# Designing a minibinder against a bacterial toxin

The target is a bacterial toxin, or possibly one domain of it: MPKYILSTEAQNSLKGIQKFSKENFGKNRTKLYLEELRKQLKALAENPSLGVVREDLKVGFYSHFTGSHTIYYRIPPEYIDIIDVLHQSMDPSRHISN

The starting design is an 80-residue helical minibinder: MKELIERLVGQLFFFREWKGDDDKEDIVDVFNEIVYIYFNGSPSTREYILKIIKEVEKEYPEIVASRVKSRLRKLGLKVD

Modelled complex:
Amino acid sequence: MPKYILSTEAQNSLKGIQKFSKENFGKNRTKLYLEELRKQLKALAENPSLGVVREDLKVGFYSHFTGSHTIYYRIPPEYIDIIDVLHQSMDPSRHISN
Amino acid sequence: MKELIERLVGQLFFFREWKGDDDKEDIVDVFNEIVYIYFNGSPSTREYILKIIKEVEKEYPEIVASRVKSRLRKLGLKVD
Repeated sequence: MPKYILSTEAQNSLKGIQKFSKENFGKNRTKLYLEELRKQLKALAENPSLGVVREDLKVGFYSHFTGSHTIYYRIPPEYIDIIDVLHQSMDPSRHISN
Repeated sequence: MKELIERLVGQLFFFREWKGDDDKEDIVDVFNEIVYIYFNGSPSTREYILKIIKEVEKEYPEIVASRVKSRLRKLGLKVD
């Protein structure tokens, strides 16, 4: 069982982040940035308490701030379920409807 | 079950494109889960896994898809 599983929405958001970053900063910086996000996802899966409770969004939801983006997740028994990854400037209540 | 398969296959291809490296632990974990579902699932589940791999590969460079399928073949899946 993987330590974390990306929702379809989180995968789409990450693809958008990749595309935007490649267009504005180039391929090499984008690779480094996405690798840092991946390291944050792994660290969060190993210690889900790094995030904060986000019951204002939905019961059972958490968030973890990584500087440029915030990871939104749930904690089912065997893994963390990554709900979305949003830029820090975005309002999660408008983008997380589940 | 179908949603989980779609998420895992999508995650595998996406991370494989980033890394290009089959030895990274979290990528290996996703490979192993897909294999587990494949061999412990019904015939319709196996057929669905192969269908989703075929659909998802179209979104990625041929090199990425070839490497993913090669690893899955080594693990016993009947990807074409």

The site on the target includes the N-terminal residues M1 and P2, a strand carrying Y4, I5 and L6, and nearby S7 and D81. Beside these lies a helical face that presents Q11, L14, K15, Q18, K31, L34, E35, R38 and K42. The binder's helix 1 reaches across both strand and helices, while its helix 2 runs from the target's R38 toward the N-terminus.

Every structure and effect on binding described here is a computed prediction, presumably a reasonable guess but not a measurement. Each mutant is built on the best design up to that point, called the incumbent, and compared with it. Mutations always refer to the binder.

## Helix 2 and the edge of the target's strand

The first mutant is D26->H. In helix 2, the aspartate hydrogen-bonds to the target's Y4, forms a salt bridge with its R38 and rests against its K42. The change is predicted to be harmful. Histidine keeps only a packing contact with target Y4, and the binder's K19 loses its salt bridge to target E35. Binder D23 pairs with target R38 instead, but apparently cannot replace a well-placed carboxylate at position 26.

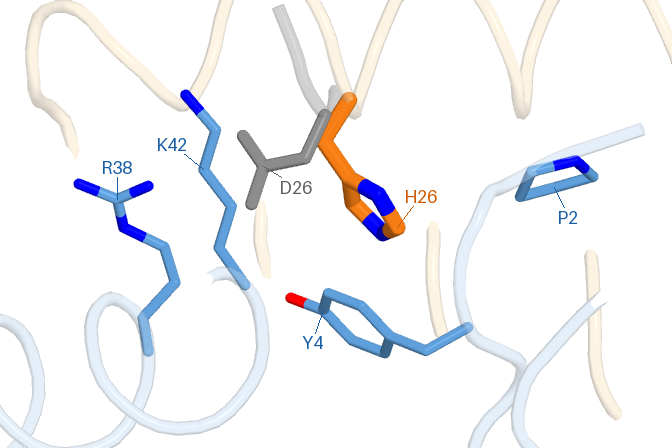
D26->H near target P2, Y4, R38 and K42, with the old side chain gray, the new one orange and target residues blue. Throughout, dashed lines are the polar contacts of just the one model drawn; the text goes by what most predictions agree on, which may be fewer bonds.

Next comes L4->I + F15->L + D29->N + E33->W. In helix 1, L4 grazes target I5, and F15 lies against target Y4, L6 and R38. In helix 2, D29 and E33 touch target P2, and E33 also hydrogen-bonds to the backbone of target M1. This mutant comes out far behind in the prediction. I4, N29 and W33 all find new packing, but L15 hardly reaches the target and the hydrogen bond to M1 disappears. Those losses may outweigh the gains, though neither is isolated.

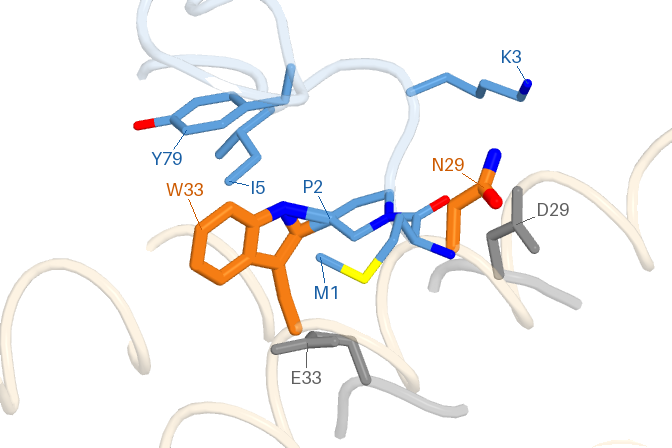
E33->W and D29->N beside target M1, P2, K3, I5 and Y79.

R7->F + Q11->M + V30->L alters residues facing the target's N-terminal segment. Binder R7 hydrogen-bonds to the backbone of target I5 and L6 and pairs with target D81. Binder Q11 bonds to the backbone of target Y4 and L6, and V30 touches target P2. The combination is predicted to be strongly deleterious, and the binder cannot be placed reliably. Neither phenylalanine nor methionine can reproduce those hydrogen bonds, which suggests that the strand needs polar partners.

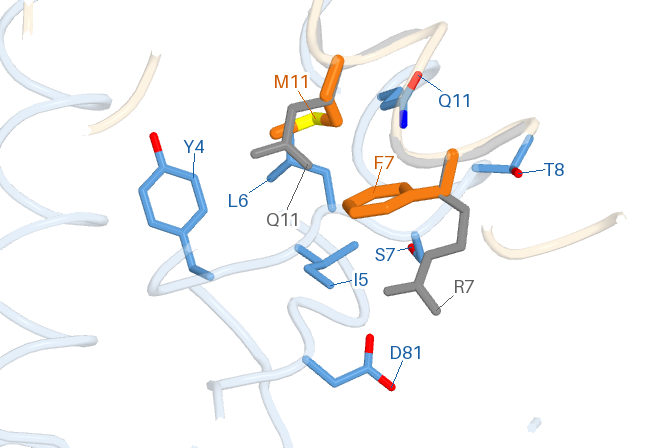
R7->F and Q11->M laid onto the earlier pose, with target Y4, I5, L6, S7, T8, Q11 and D81.

V30->T swaps a methyl group for a hydroxyl in the side chain that rests on target P2. Small as it is, the mutation is predicted to diminish binding greatly. Threonine makes only a faint contact with the proline. Since the shape hardly changes, the likely cause is polarity: a proline ring offers a hydroxyl no hydrogen-bonding partner.

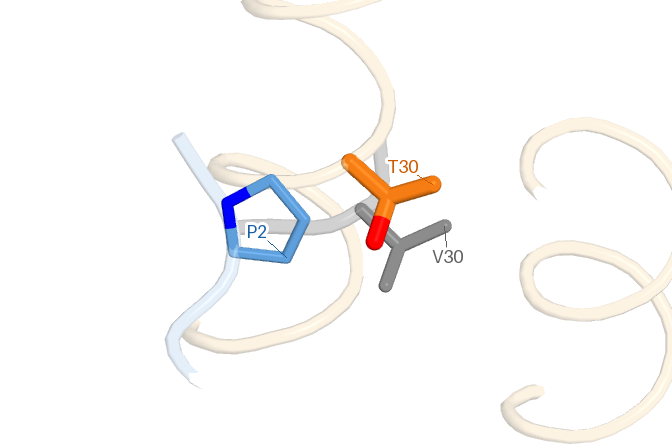
V30->T next to target P2.

## Helix 1 and its neighbours

In L8->D + Q11->E + F15->W, successive turns of helix 1 change. L8 leans on target I5, binder Q11 bonds to the strand's backbone, and F15 covers target Y4, L6 and R38. The prediction puts this mutant far behind, with no dependable binding geometry. Charge at a hydrophobic contact, loss of the glutamine's hydrogen-bond donor and a bulkier ring could each contribute.

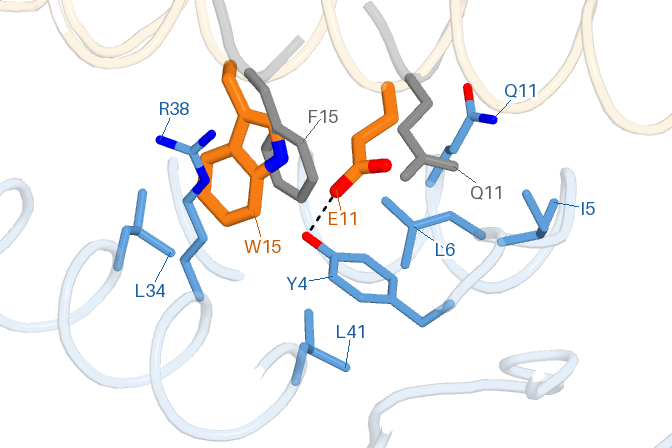
Q11->E and F15->W among target Y4, I5, L6, Q11, L34, R38 and L41.

G10->A + D26->E + E33->L + E59->R spans much of the interface. G10 brushes target Q11, D26 engages target Y4, R38 and K42, E33 bonds to target M1, and E59 in helix 3 pairs with target K15. Together the mutations are predicted to be very harmful. A10 adds little. E26 keeps the salt bridge to target R38 but not the hydrogen bond to Y4, L33 touches target M1 without bonding to it, and R59 has no lasting contact. The cost plausibly comes from these lost polar interactions.

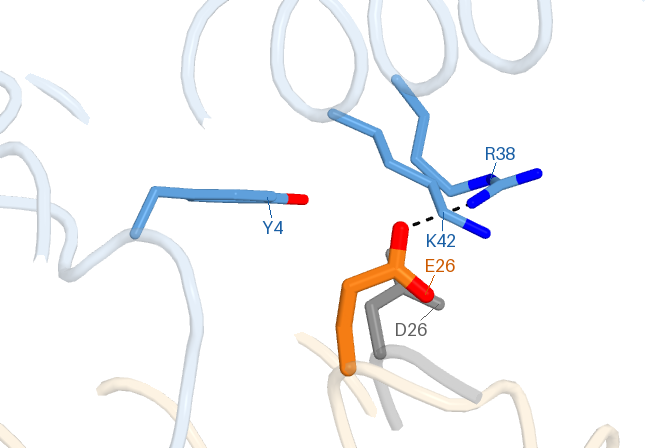
D26->E with target Y4, R38 and K42.

R7->F now appears alone, replacing the arginine that links the target's I5 and L6 backbone with its D81. It is predicted to be severely deleterious, again leaving the binder's position uncertain. This mutation is therefore enough to unsettle the modelled complex, probably because a phenyl ring supplies neither hydrogen-bond donors nor positive charge.

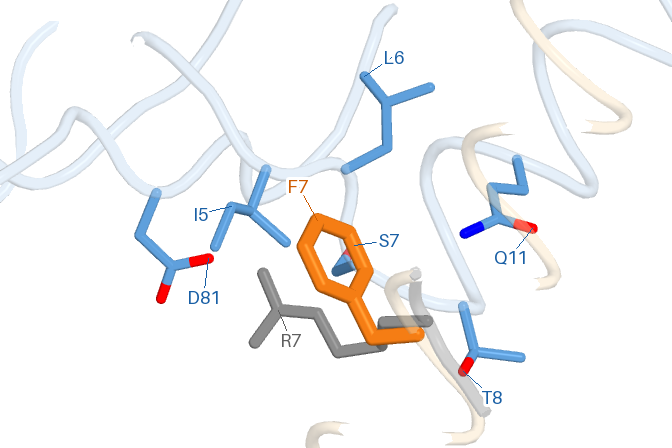
R7->F superimposed on the earlier pose, with target I5, L6, S7, T8, Q11 and D81.

The next mutant is F14->R + K24->V + D29->E + E33->R. F14 sits against target L14 and K15, the loop residue K24 skims target R38, and D29 and E33 meet the target's N-terminus. Predicted binding falls sharply, and no trustworthy arrangement emerges. An arginine beside target K15 could be repelled, and R33 may lose the bond to target M1, but the effects cannot be separated.

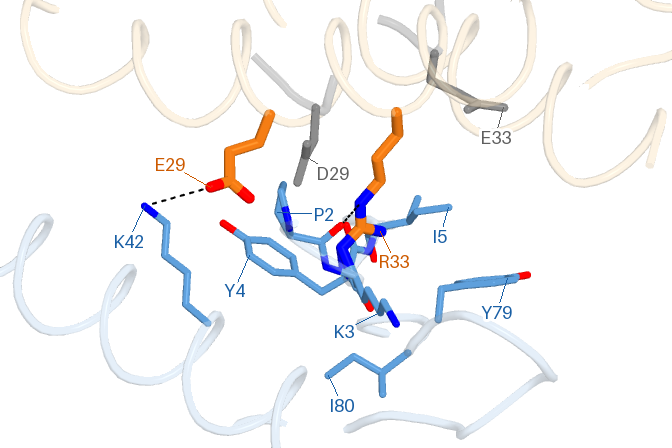
E33->R and D29->E with target P2, K3, Y4, I5, K42, Y79 and I80.

L8->F puts an aromatic ring in place of the leucine touching target I5. The mutant comes out far behind, and the prediction does not settle on a docking position. Hydrophobicity alone is evidently insufficient here. The larger, more rigid side chain may not fit beside the strand.

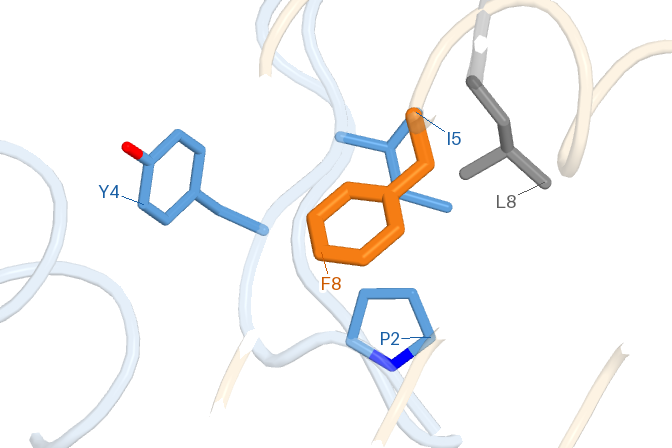
L8->F beside target P2, Y4 and I5.

## Charged and polar contacts across the site

D26->M exchanges the carboxylate serving target Y4 and R38 for a flexible, nonpolar side chain. It is predicted to diminish binding substantially. Methionine settles against target P2 and Y4 with no hydrogen bond or salt bridge, and the distant pairing of binder E59 with target K15 also lapses. As with histidine, packing seems a poor substitute for the aspartate's polar contacts.

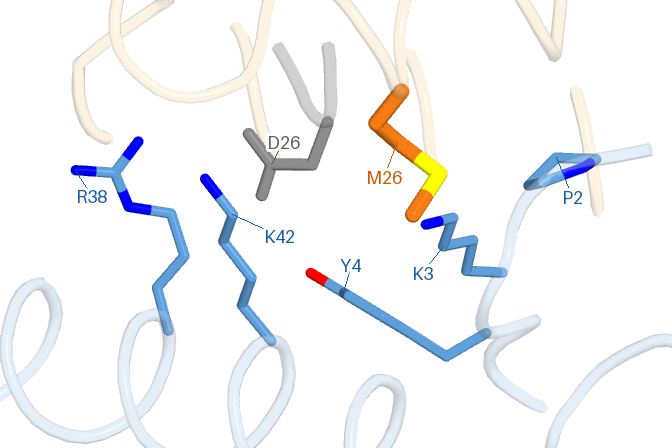
D26->M with target P2, K3, Y4, R38 and K42.

F14->D + D26->E + V30->Y changes the ring on target L14 and K15, the aspartate at target Y4 and R38, and the valine on target P2. The set is predicted to be highly deleterious, and the binder's placement becomes unreliable. Possible causes include a charge against the target's leucine, an overlong acid at 26 and crowding at 30.

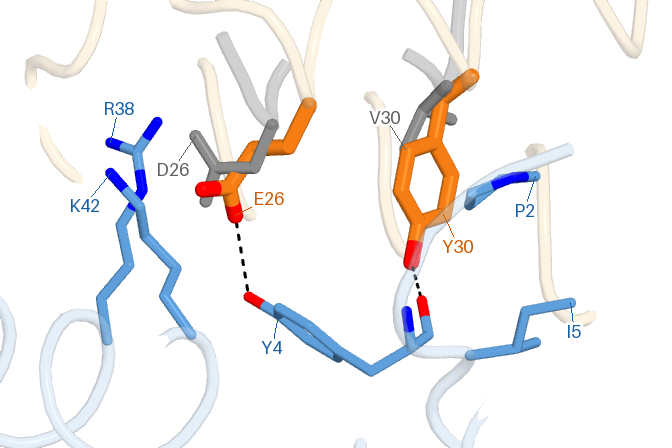
D26->E and V30->Y near target P2, Y4, I5, R38 and K42.

R7->Y + Q11->D + E59->K replaces the side chains that bond to the strand's backbone, along with the partner of target K15. This mutant lands far behind in the prediction, without a credible docked structure. Tyrosine lacks the charge to pair with target D81, aspartate is shorter than glutamine and lacks its donor, and K59 would face a like charge. Any of these might be responsible.

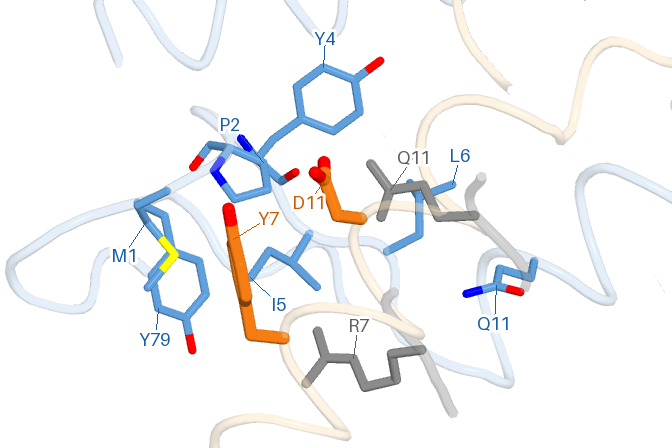
R7->Y and Q11->D overlaid on the earlier pose, with target M1, P2, Y4, I5, L6, Q11 and Y79.

## The loop and the target's helical face

K24->P alters the loop leading into helix 2, where the lysine only just reaches target R38. The mutation is predicted to be beneficial, and this mutant becomes the incumbent. Proline nestles against the arginine, and binder Q11 gains a backbone hydrogen bond to target Q11. Removing a positive charge near target R38 and stiffening the loop are both plausible explanations.

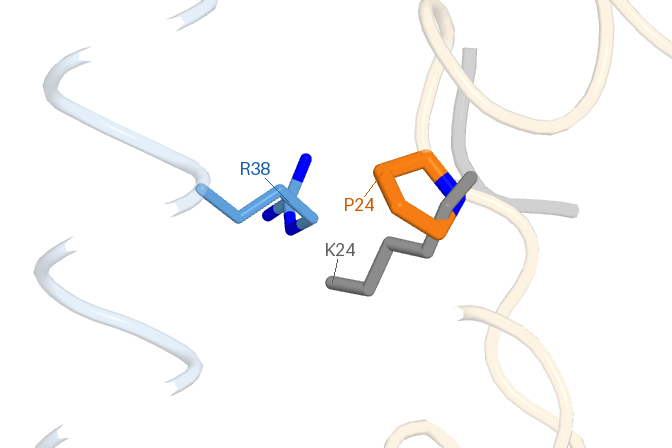
K24->P beside target R38.

On that background comes F14->V + K19->F + E62->V. F14 contacts target L14 and K15, while K19 pairs with target E35 but lies near the like charge of target R38. E62, in helix 4, has no stable target contact. The combination is predicted to boost binding and is carried forward. V14 meets target Q11 and K15, F19 lies along target R38, and V62 stays off the interface. Binder W18 now reaches target L14 and binder Y60 touches target K15, although the contacts gained with P24 fade. Relief of repulsion at 19 may help, but the credit belongs to the set.

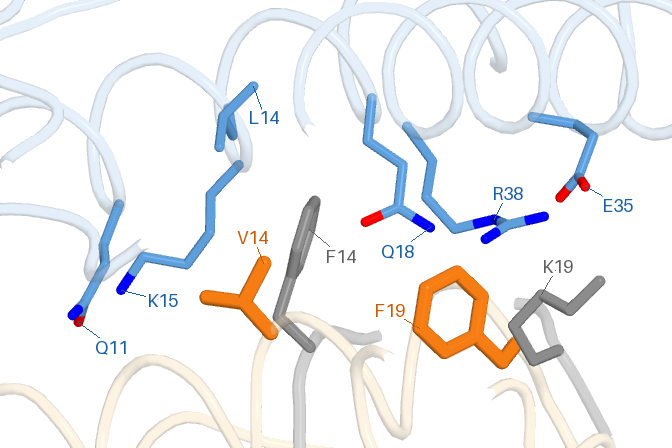
F14->V and K19->F with target Q11, L14, K15, Q18, E35 and R38.

G10->N + W18->V + F19->Q follows. G10 is at the fringe of target Q11, W18 spans target L14, L34 and R38, and F19 rests on target R38. These mutations are predicted to be harmful, so the incumbent stays. N10 makes only glancing contacts, V18 touches target K31 and L34, and Q19 hydrogen-bonds to target E35. Meanwhile binder R7 loses its bond to target I5, and F15 slips off target Y4. Removing both aromatic rings may shift helix 1 and loosen its hold on the strand.

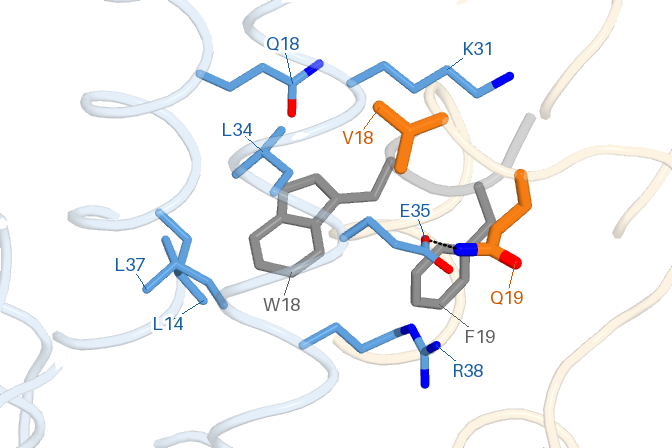
W18->V and F19->Q with target L14, Q18, K31, L34, E35, L37 and R38.

In R16->Q + W18->I + I52->S + I63->P, only W18 starts with steady contacts, to target L14, L34 and R38. This mutant comes out ahead in the prediction and takes over as incumbent. I18 fits against target L14, Q18 and L34, F19 spreads onto target L34 and E35, and binder D22 forms a salt bridge with target K31. Isoleucine may leave room for F19 while still reaching target L14, which valine did not. The other new residues remain off the interface, but could act through the binder's fold.

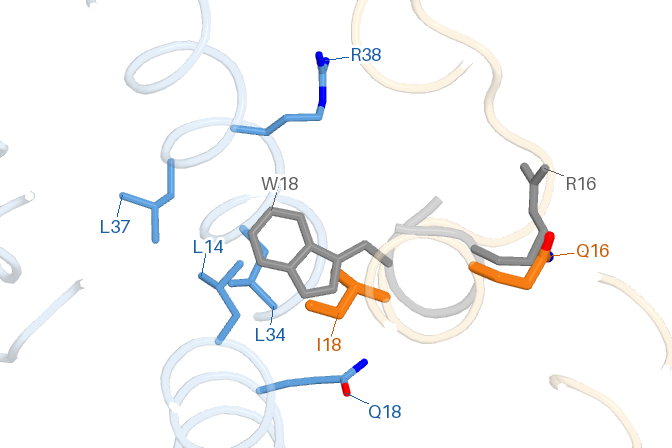
W18->I and R16->Q with target L14, Q18, L34, L37 and R38.

D29->S shortens and neutralizes a helix 2 side chain that touches target P2. The change is predicted to be neutral, and the incumbent is retained. Serine still meets the proline, although binder L8 no longer does. The charge at 29 seems to matter little.

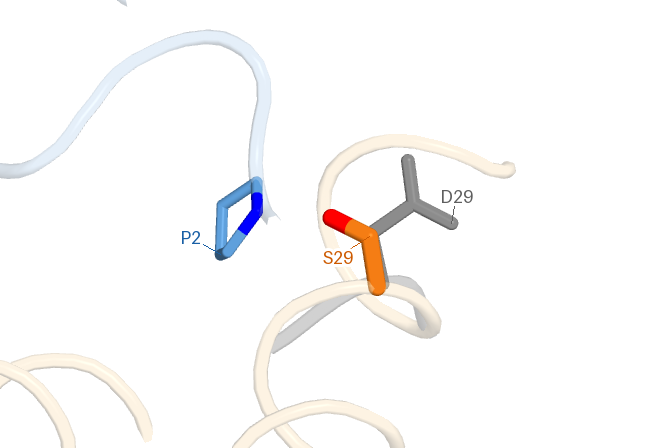
D29->S next to target P2.

F19->A removes the ring lying across target L34, E35 and R38. The prediction places this mutant behind the incumbent. A19 makes a backbone hydrogen bond to target K31, but I18 loses target L14 and Q18, and V14 loses target K15. The ring thus appears both to supply packing and to keep its neighbours seated.

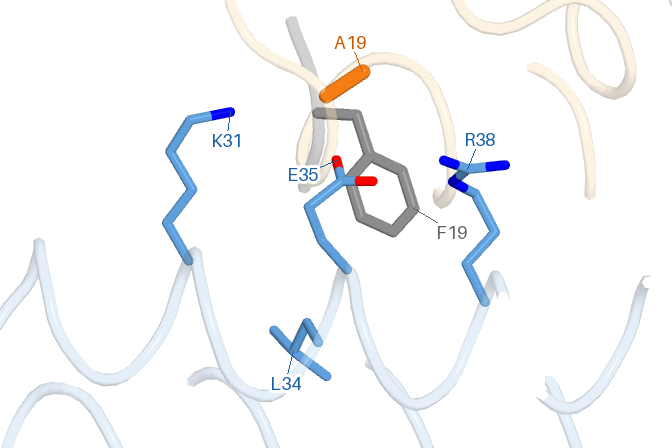
F19->A with target K31, L34, E35 and R38.

## The resulting interface

The best design carries F14->V + R16->Q + W18->I + K19->F + K24->P + I52->S + E62->V + I63->P. It comes out far ahead of the start in the prediction, and its interface is modelled with confidence.

Its sequence is: MKELIERLVGQLFVFQEIFGDDDPEDIVDVFNEIVYIYFNGSPSTREYILKSIKEVEKEYPVPVASRVKSRLRKLGLKVD

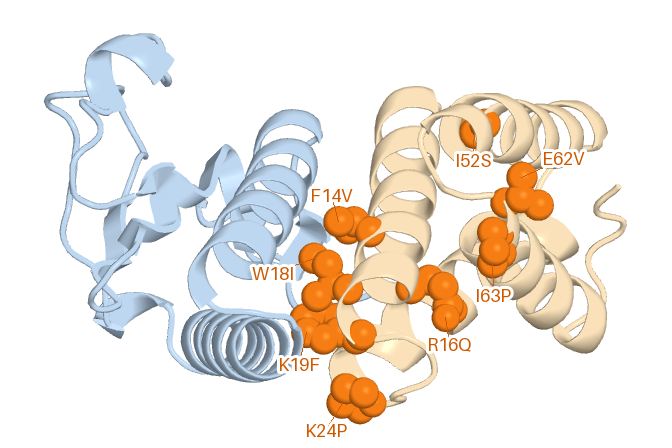
The whole final complex, with the target pale blue, the binder pale orange and side chains that differ from the start as orange spheres.

Along the target's strand, the predictions favor polar partners for the backbone: arginine at binder position 7, which also pairs with target D81, and glutamine at 11. Around them they favor closely fitting hydrophobic residues, with leucine at 8, phenylalanine at 15 and valine at 30. Glutamate at 33 bonds to target M1, while position 29 accepts serine as readily as aspartate. The evidence for 11, 15 and 33 comes only from combined mutations.

On the helical face, the predictions favor aspartate at 26 to join target Y4 and R38, proline at 24 and phenylalanine at 19. Valine at 14 and isoleucine at 18 suit the patch around target L14 and K15, though neither is tested alone. Acidic binder residues D22, E25 and E59 pair with target K31, K42 and K15, respectively.

The changes to avoid are an aromatic ring at 7 or 8, a polar group like threonine's at 30, loss of the carboxylate at 26 and truncation at 19. Positive charge near target R38 or K15 is probably also unwelcome. Overall, the predictions favor preserving the hydrogen bonds to the strand while refining the nonpolar fit against the helices.